Fitting a helical binder to a surface of mixed chemistry

A surface that mixes exposed hydrophobic side chains, charges and strand backbone poses a chemical problem. A binder must cover the greasy parts while replacing the water it strips from the polar ones. Our site, on an archaeal phosphopantetheine adenylyltransferase, is such a surface, built from helix, strand and loop.

The target sequence is: MKEKSVCIGGTFDRLHRGHRALIDKAFEVAGEKGRVFIGIVMNSKKNGVLSFEKRKKELMDYLERKGFVDRATIQPIFDKYGPSISGNFDAIVVSDETFPAAEEINEKRKKLGKKPLQIICIPFVLSKDGKPISSSRIRKGEIDREGNPR

The starting binder, a helical miniprotein of 67 residues, is: SAEEIVKFLYKIFTPRELRQFFLNISLENFLELMKELEEDRGIKFSEKDIEYVYKYFKREAEKEERR

Modelled complex:
Amino acid sequence: MKEKSVCIGGTFDRLHRGHRALIDKAFEVAGEKGRVFIGIVMNSKKNGVLSFEKRKKELMDYLERKGFVDRATIQPIFDKYGPSISGNFDAIVVSDETFPAAEEINEKRKKLGKKPLQIICIPFVLSKDGKPISSSRIRKGEIDREGNPR
Amino acid sequence: SAEEIVKFLYKIFTPRELRQFFLNISLENFLELMKELEEDRGIKFSEKDIEYVYKYFKREAEKEERR
Repeated sequence: MKEKSVCIGGTFDRLHRGHRALIDKAFEVAGEKGRVFIGIVMNSKKNGVLSFEKRKKELMDYLERKGFVDRATIQPIFDKYGPSISGNFDAIVVSDETFPAAEEINEKRKKLGKKPLQIICIPFVLSKDGKPISSSRIRKGEIDREGNPR
Repeated sequence: SAEEIVKFLYKIFTPRELRQFFLNISLENFLELMKELEEDRGIKFSEKDIEYVYKYFKREAEKEERR
């Protein structure tokens, strides 16, 4: 399997099983020697979203547990595109929620003469009640980070 | 002061992260980042000092890329 340069982006608020699935898939797609760019979205305040420092810490802790740190680049990004329009990436991993943004990215890349990113869409990770795990539900106290009812 | 901002940034980011970060960030986005970090910690730096730090790191990152 050939190494790839993969990007993902998100708020990564209250890192949960859905986020971990996205991250795991990105590193799977990148391959053992590939790299993953991880954009943490700024300006996602202020409906109880954790500080950037806390979100970054939880993300780094997970990457360390998985052995991904040396192949990761983590940066704040200030829109839903980050560096994906002009960057030298091979693929982007998204969920159903973010899939339309990936299509927009490829339209803009085409206008710049860049090759399209391979779009890899993963399904929502579901809680026990059959609904998607989301940071909003965790903030509201409906579920924990594994999707278990609270 | 500019020095205080630099120390503050190194509490949050590694030197490698800052170098990579400053390759692509605009001043507007850096001001936006600093505003969020200031609010999270309850501190305030002058915009003049923030702009000075931005220009300094931007120039350092660009010098390393040319090499």

All structures here, and all verdicts on whether a change helps, harms or preserves binding, come from computation rather than measurement. Each step mutates the template, the best design so far, and is compared with it.

Step 1 is Q20I/F21L/E39D, and predicted binding is stronger. On the binder's second helix, Gln20 makes a backbone hydrogen bond with target Gln75, whereas Ile20 lies against target Thr73 and Gln75. Leu21 keeps the phenylalanine's contact with target Pro76, and both it and binder Glu17 gain backbone hydrogen bonds with Gln75. In the third helix, position 39 goes from grazing target Lys45 to no lasting contact. The second helix may sit better along the strand, though the credit cannot be divided. This becomes the template.

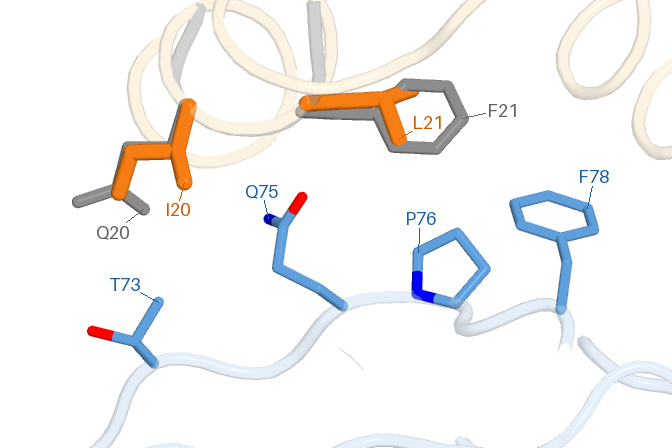
F21L and Q20I appear beside target Thr73, Gln75, Pro76 and Phe78, with old side chains gray, new ones orange and target residues blue. These views use one predicted model apiece and draw its polar contacts as dashes; the text goes by what most predictions agree on, which may be fewer bonds.

Step 2, E17Y/L21Q/E32S, ranks far lower. The model cannot place this binder reliably, so we can only consider what is given up. Binder Glu17 forms a salt bridge with target Lys56, which tyrosine cannot do, and Leu21 offers target Pro76 a nonpolar partner. Binder Glu32 only brushes the target, making the other two mutations likelier suspects.

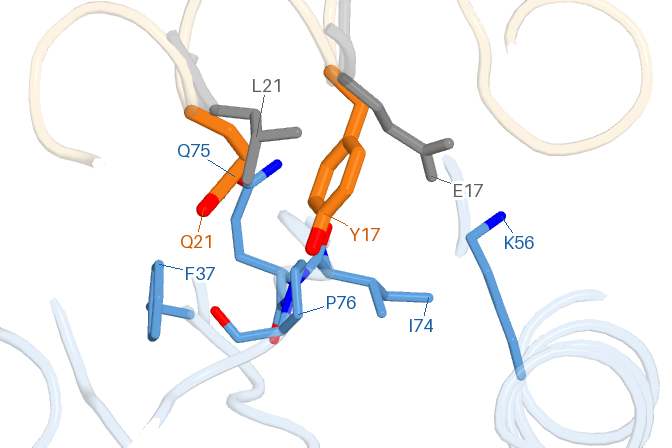
E17Y and L21Q are laid onto the earlier pose near target Lys56, Ile74, Gln75 and Pro76.

Step 3, D40I, gives a poorer predicted binder. Both side chains touch target Ser51 from the third helix, but binder Glu36 now loses its hydrogen bond to the backbone of target Asn43, and binder Leu37 leaves target Phe52. A branched hydrocarbon may suit this polar spot less well than a carboxylate.

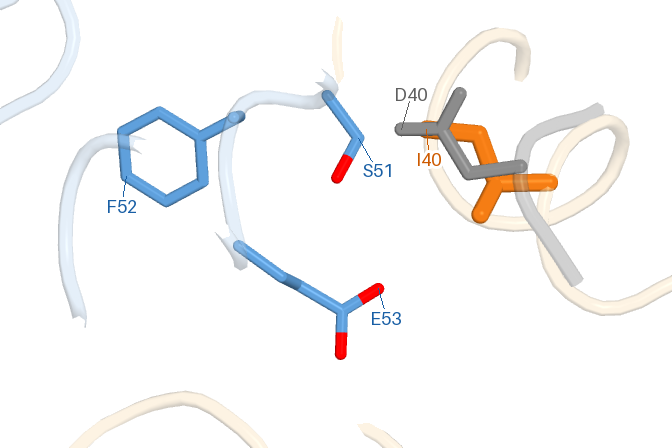
D40I is shown with target Ser51, Phe52 and Glu53.

In step 4, F13L/E17Q/E36Q, predicted binding is much weaker. Leu13, in the binder's first loop, still meets target Phe52 and adds Lys56. Gln17 reduces the salt bridge with Lys56 to a hydrogen bond. Glu36 has a salt bridge to target Arg55 and hydrogen bonds to the backbone of target Asn43 and Ser44, while Gln36 engages only target Met42. Amides mimic the shape of acids without their charge, a plausible but unisolated cause.

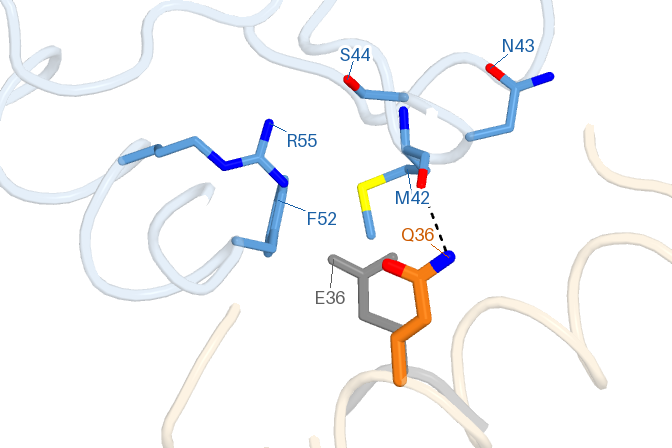
E36Q is shown with target Met42, Asn43, Ser44, Phe52 and Arg55.

Step 5, E17D/E32Y, ranks about level, and the template stays. The shorter Asp17 gives up the salt bridge to target Lys56 but hydrogen-bonds to the backbone of target Ile74. Tyr32 covers target Met42 and Phe78, while binder Ile12 and Leu37 lose target Phe52. Gains and losses may cancel.

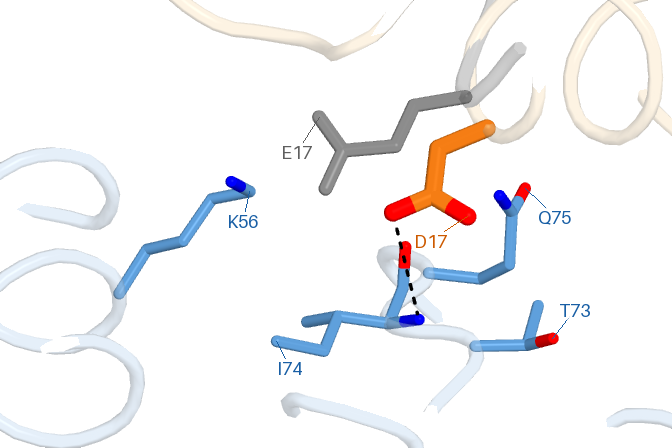
E17D is shown with target Lys56, Thr73, Ile74 and Gln75.

Step 6 is L33Y, and the predicted effect is negative. Leu33 reaches from the third helix to target Met42, Pro76 and Phe78. Tyrosine exchanges Pro76 for target Phe52, while binder Leu37 loses Phe52 and binder Glu36 switches backbone partners. Even on a hydrophobic patch, a larger ring may displace its neighbors.

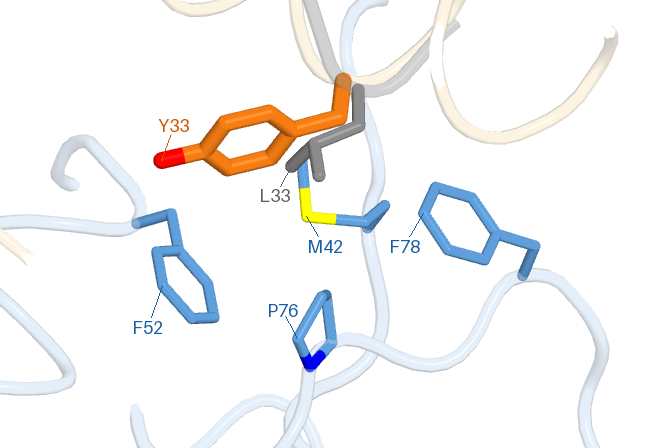
L33Y is shown among target Met42, Phe52, Pro76 and Phe78.

With step 7, R16Q, predicted binding is essentially unchanged, and the mutation is not kept. Arg16, on the second helix, hydrogen-bonds to target Thr73 but sits near the like charge of target Arg35. Glutamine does neither, so an attraction and a repulsion may be disappearing together.

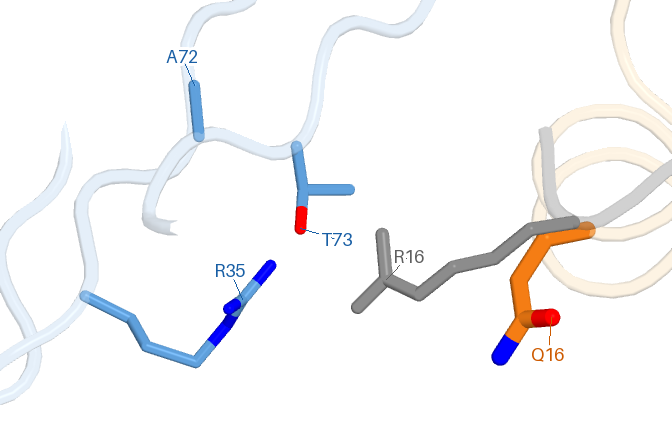
R16Q is shown with target Arg35, Ala72 and Thr73.

Step 8, F13W/R16T/E36A, is less likely to bind, by the model. Trp13 extends beyond target Phe52 to Lys56 and Pro76, and Thr16 makes no lasting contact. Ala36 merely skims target Met42, abandoning the glutamate's polar network, and binder Leu21 loses its backbone hydrogen bond. Since removing Arg16 is tolerated in step 7, suspicion falls on positions 13 and 36.

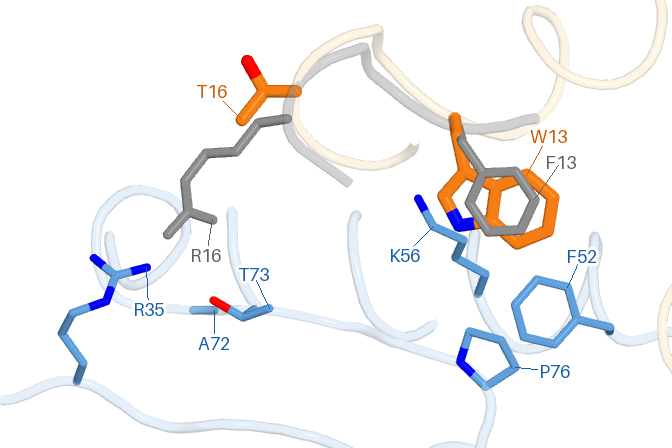
F13W and R16T are shown with target Arg35, Phe52, Lys56, Thr73 and Pro76.

Step 9, I20D/R41Q, ranks lower. Asp20 hardly reaches target Thr73 and Gln75, which isoleucine covers, and binder Leu21 again loses its backbone hydrogen bond. In the third helix, Gln41 replaces a salt bridge to target Glu53 with a hydrogen bond. Either the lost packing or the lost charge pair could be responsible.

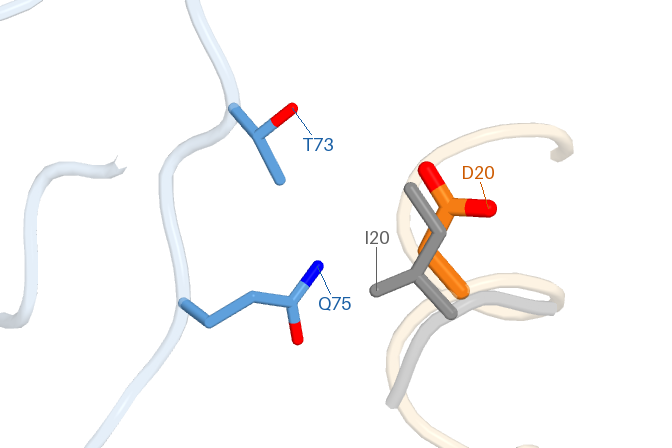
I20D is shown with target Thr73 and Gln75.

Step 10, L37I, yields a better predicted binder. Leu37 touches target Phe52, yet Ile37 has no persistent contact, and binder Leu33 leaves target Met42, Pro76 and Phe78. Meanwhile binder Phe13 gains target Lys56 and Pro76, and Glu17 gains a hydrogen bond to the backbone of target Ile74. The benefit seems indirect, perhaps from resettling of the binder's helices. Ile37 joins the template.

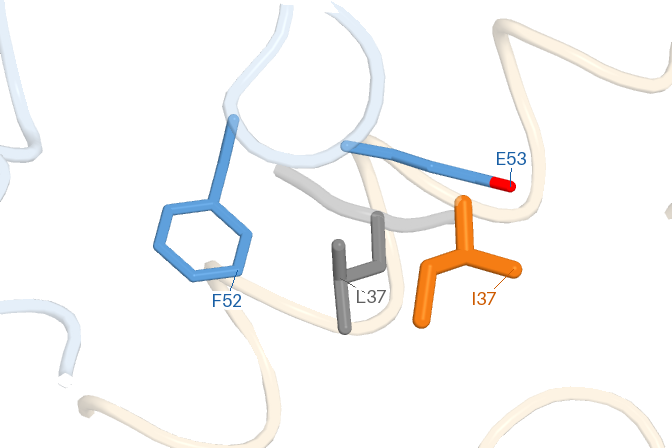
L37I is shown with target Phe52 and Glu53.

In step 11, E36K, the predicted effect is negative. In this template Glu36 touches target Met42 and Ser51 and hydrogen-bonds to the backbone of target Phe52. Lysine engages only Met42, and binder Asp40 loses its hydrogen bond to Ser51. An amine cannot accept a backbone NH as a carboxylate can, and target Arg55 nearby may repel it.

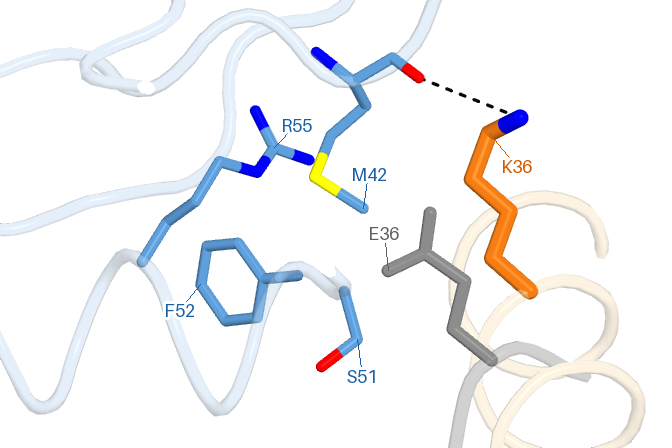
E36K is shown with target Met42, Ser51, Phe52 and Arg55.

Step 12, I12Q, weakens predicted binding. Ile12, on the first helix, rests against target Glu53 and makes a backbone hydrogen bond with target Lys56. Glutamine keeps only the hydrogen bond, and binder Glu17 loses its salt bridge to Lys56. The isoleucine may help organize this corner of the interface.

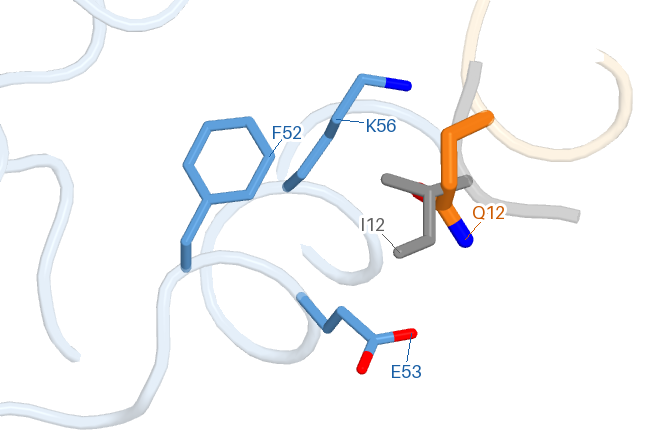
I12Q is shown with target Phe52, Glu53 and Lys56.

Step 13, E17P/E32D/R41K, is far less likely to bind, by the model, and no dependable complex emerges. Binder Glu32 and Arg41, partners of target Phe78 and Glu53 respectively, keep their charges. Proline is the harsher change, removing the carboxylate that links target Lys56 and Ile74 along with its own backbone NH. It is the likeliest cause, though not tested alone.

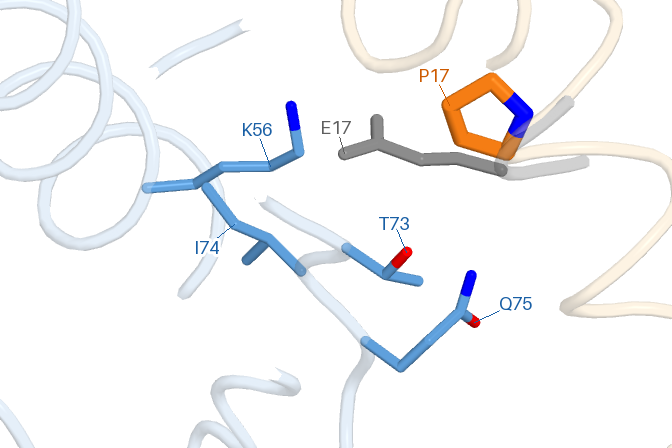
E17P is shown with target Lys56, Thr73, Ile74 and Gln75.

Step 14, E36D, ranks higher. Aspartate retains the contacts with target Met42 and Ser51 and the hydrogen bond to the backbone of target Phe52. Binder Asp40 gains packing against Ser51 and a salt bridge to target Lys54, although binder Phe13 loses target Lys56. The shorter acid may draw the third helix closer. Asp36 is carried forward.

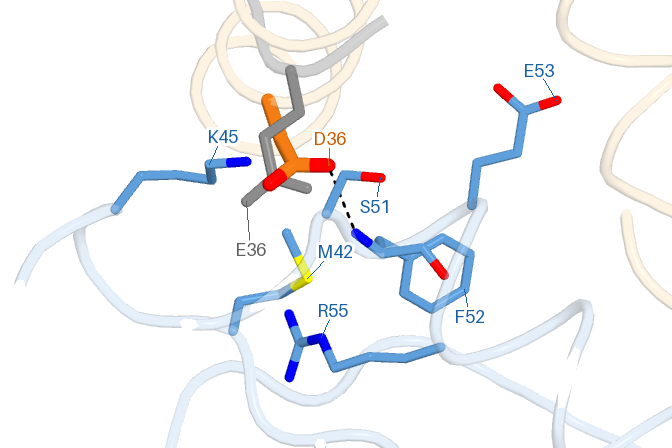
E36D is shown with target Met42, Ser51, Phe52 and Arg55.

Step 15, E17L, makes a much poorer predicted binder. Leucine keeps the backbone hydrogen bond with target Gln75 but cannot pair with target Lys56 or the backbone of Ile74. Binder Ile20 and Leu21 also lose contacts with Gln75. Here position 17 is tested alone, and its carboxylate appears to hold the second helix against the strand.

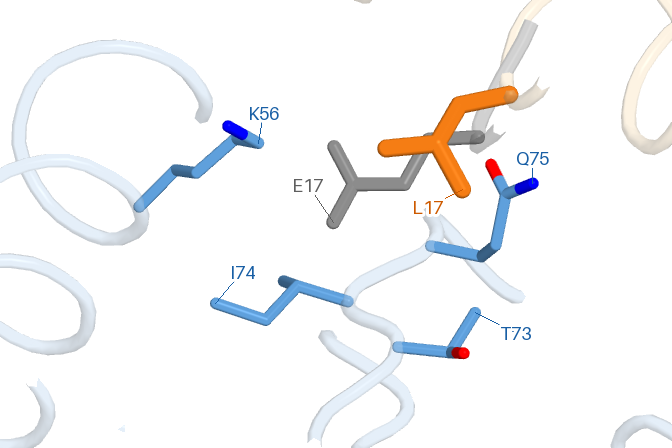
E17L is shown with target Lys56, Thr73, Ile74 and Gln75.

For step 16, L21F, predicted binding is weaker. Both residues touch target Pro76 and make the backbone hydrogen bond with target Gln75, so the contacts do not explain the difference. This reversal does isolate one mutation from step 1, and it favors leucine in the present template.

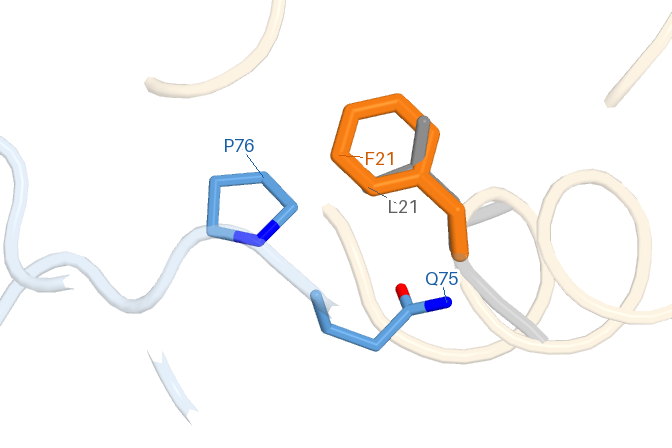
L21F is shown with target Gln75 and Pro76.

Step 17, F8I/E32I, has a positive predicted effect. Position 8, in the first helix, has no stable target contact before or after. Ile32 meets target Phe78 as glutamate does, but brings no charge to the aromatic ring. Binder Phe13 regains target Lys56, and Glu17 adds packing against target Thr73 and Ile74. The hydrophobic match is an appealing explanation, but F8I could contribute indirectly. Both enter the template.

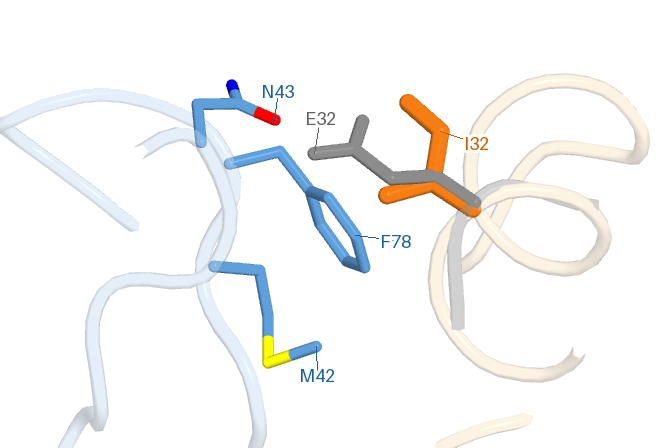
E32I is shown with target Met42, Asn43 and Phe78.

Step 18, L33E/D36V, ranks much lower. Glu33 touches target Met42 instead of Phe52, and Val36 keeps only target Ser51, losing the hydrogen bond to the Phe52 backbone. The binder shifts, gaining contacts with target Phe78 while binder Ile12 and Phe13 leave target Lys56. Charge in a greasy spot and hydrocarbon in a polar one may both be costly.

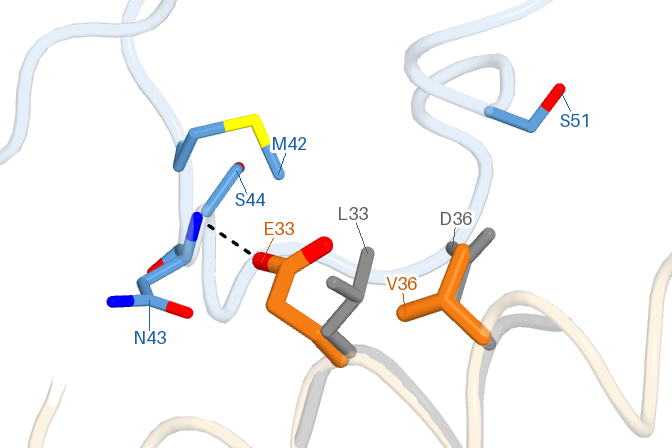
D36V and L33E appear near target Met42, Asn43, Ser44 and Ser51, with the old binder laid onto the new pose.

The best design is therefore that of step 17, carrying F8I/Q20I/F21L/E32I/E36D/L37I/E39D. It is a far better predicted binder than the start, with a confidently modelled interface.

Its sequence is: SAEEIVKILYKIFTPRELRILFLNISLENFLILMKDIEDDRGIKFSEKDIEYVYKYFKREAEKEERR

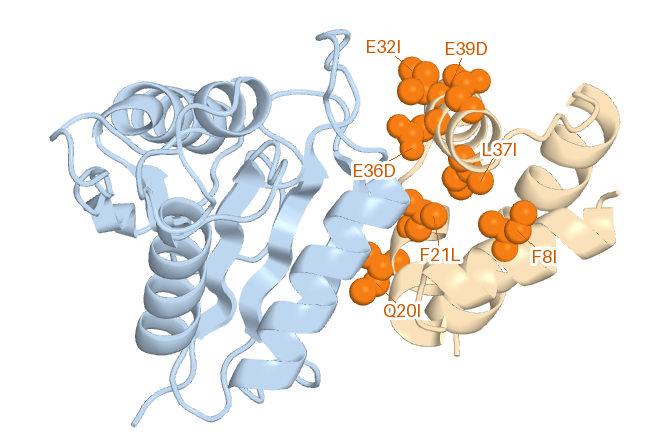
The final complex shows the target in pale blue, the binder in pale orange and side chains that differ from the start as orange spheres.

The predictions favor acids at two binder positions. Glu17 links target Lys56 to the strand at Ile74, and aspartate is the only replacement tolerated, in a double mutant. Position 36 does best with aspartate, facing the backbone of target Phe52. Binder Asp40 and Arg41 supply complementary charges for target Lys54 and Glu53, while Arg16 appears dispensable.

Around these, the predictions favor nonpolar side chains: binder Ile12, Phe13 and Leu33 around target Phe52, Ile20 along target Gln75, Leu21 at target Pro76, and Ile32 beside binder Ile25 at target Phe78. Support for positions 13, 20 and 32 comes only from combined mutations. Isoleucine is also preferred to leucine at binder position 37, despite making no lasting contact. The changes to avoid, by the model, are removing or reversing the charge at binder positions 17 and 36, making 40 hydrophobic or 12 polar, and putting aromatic rings at 21 or 33.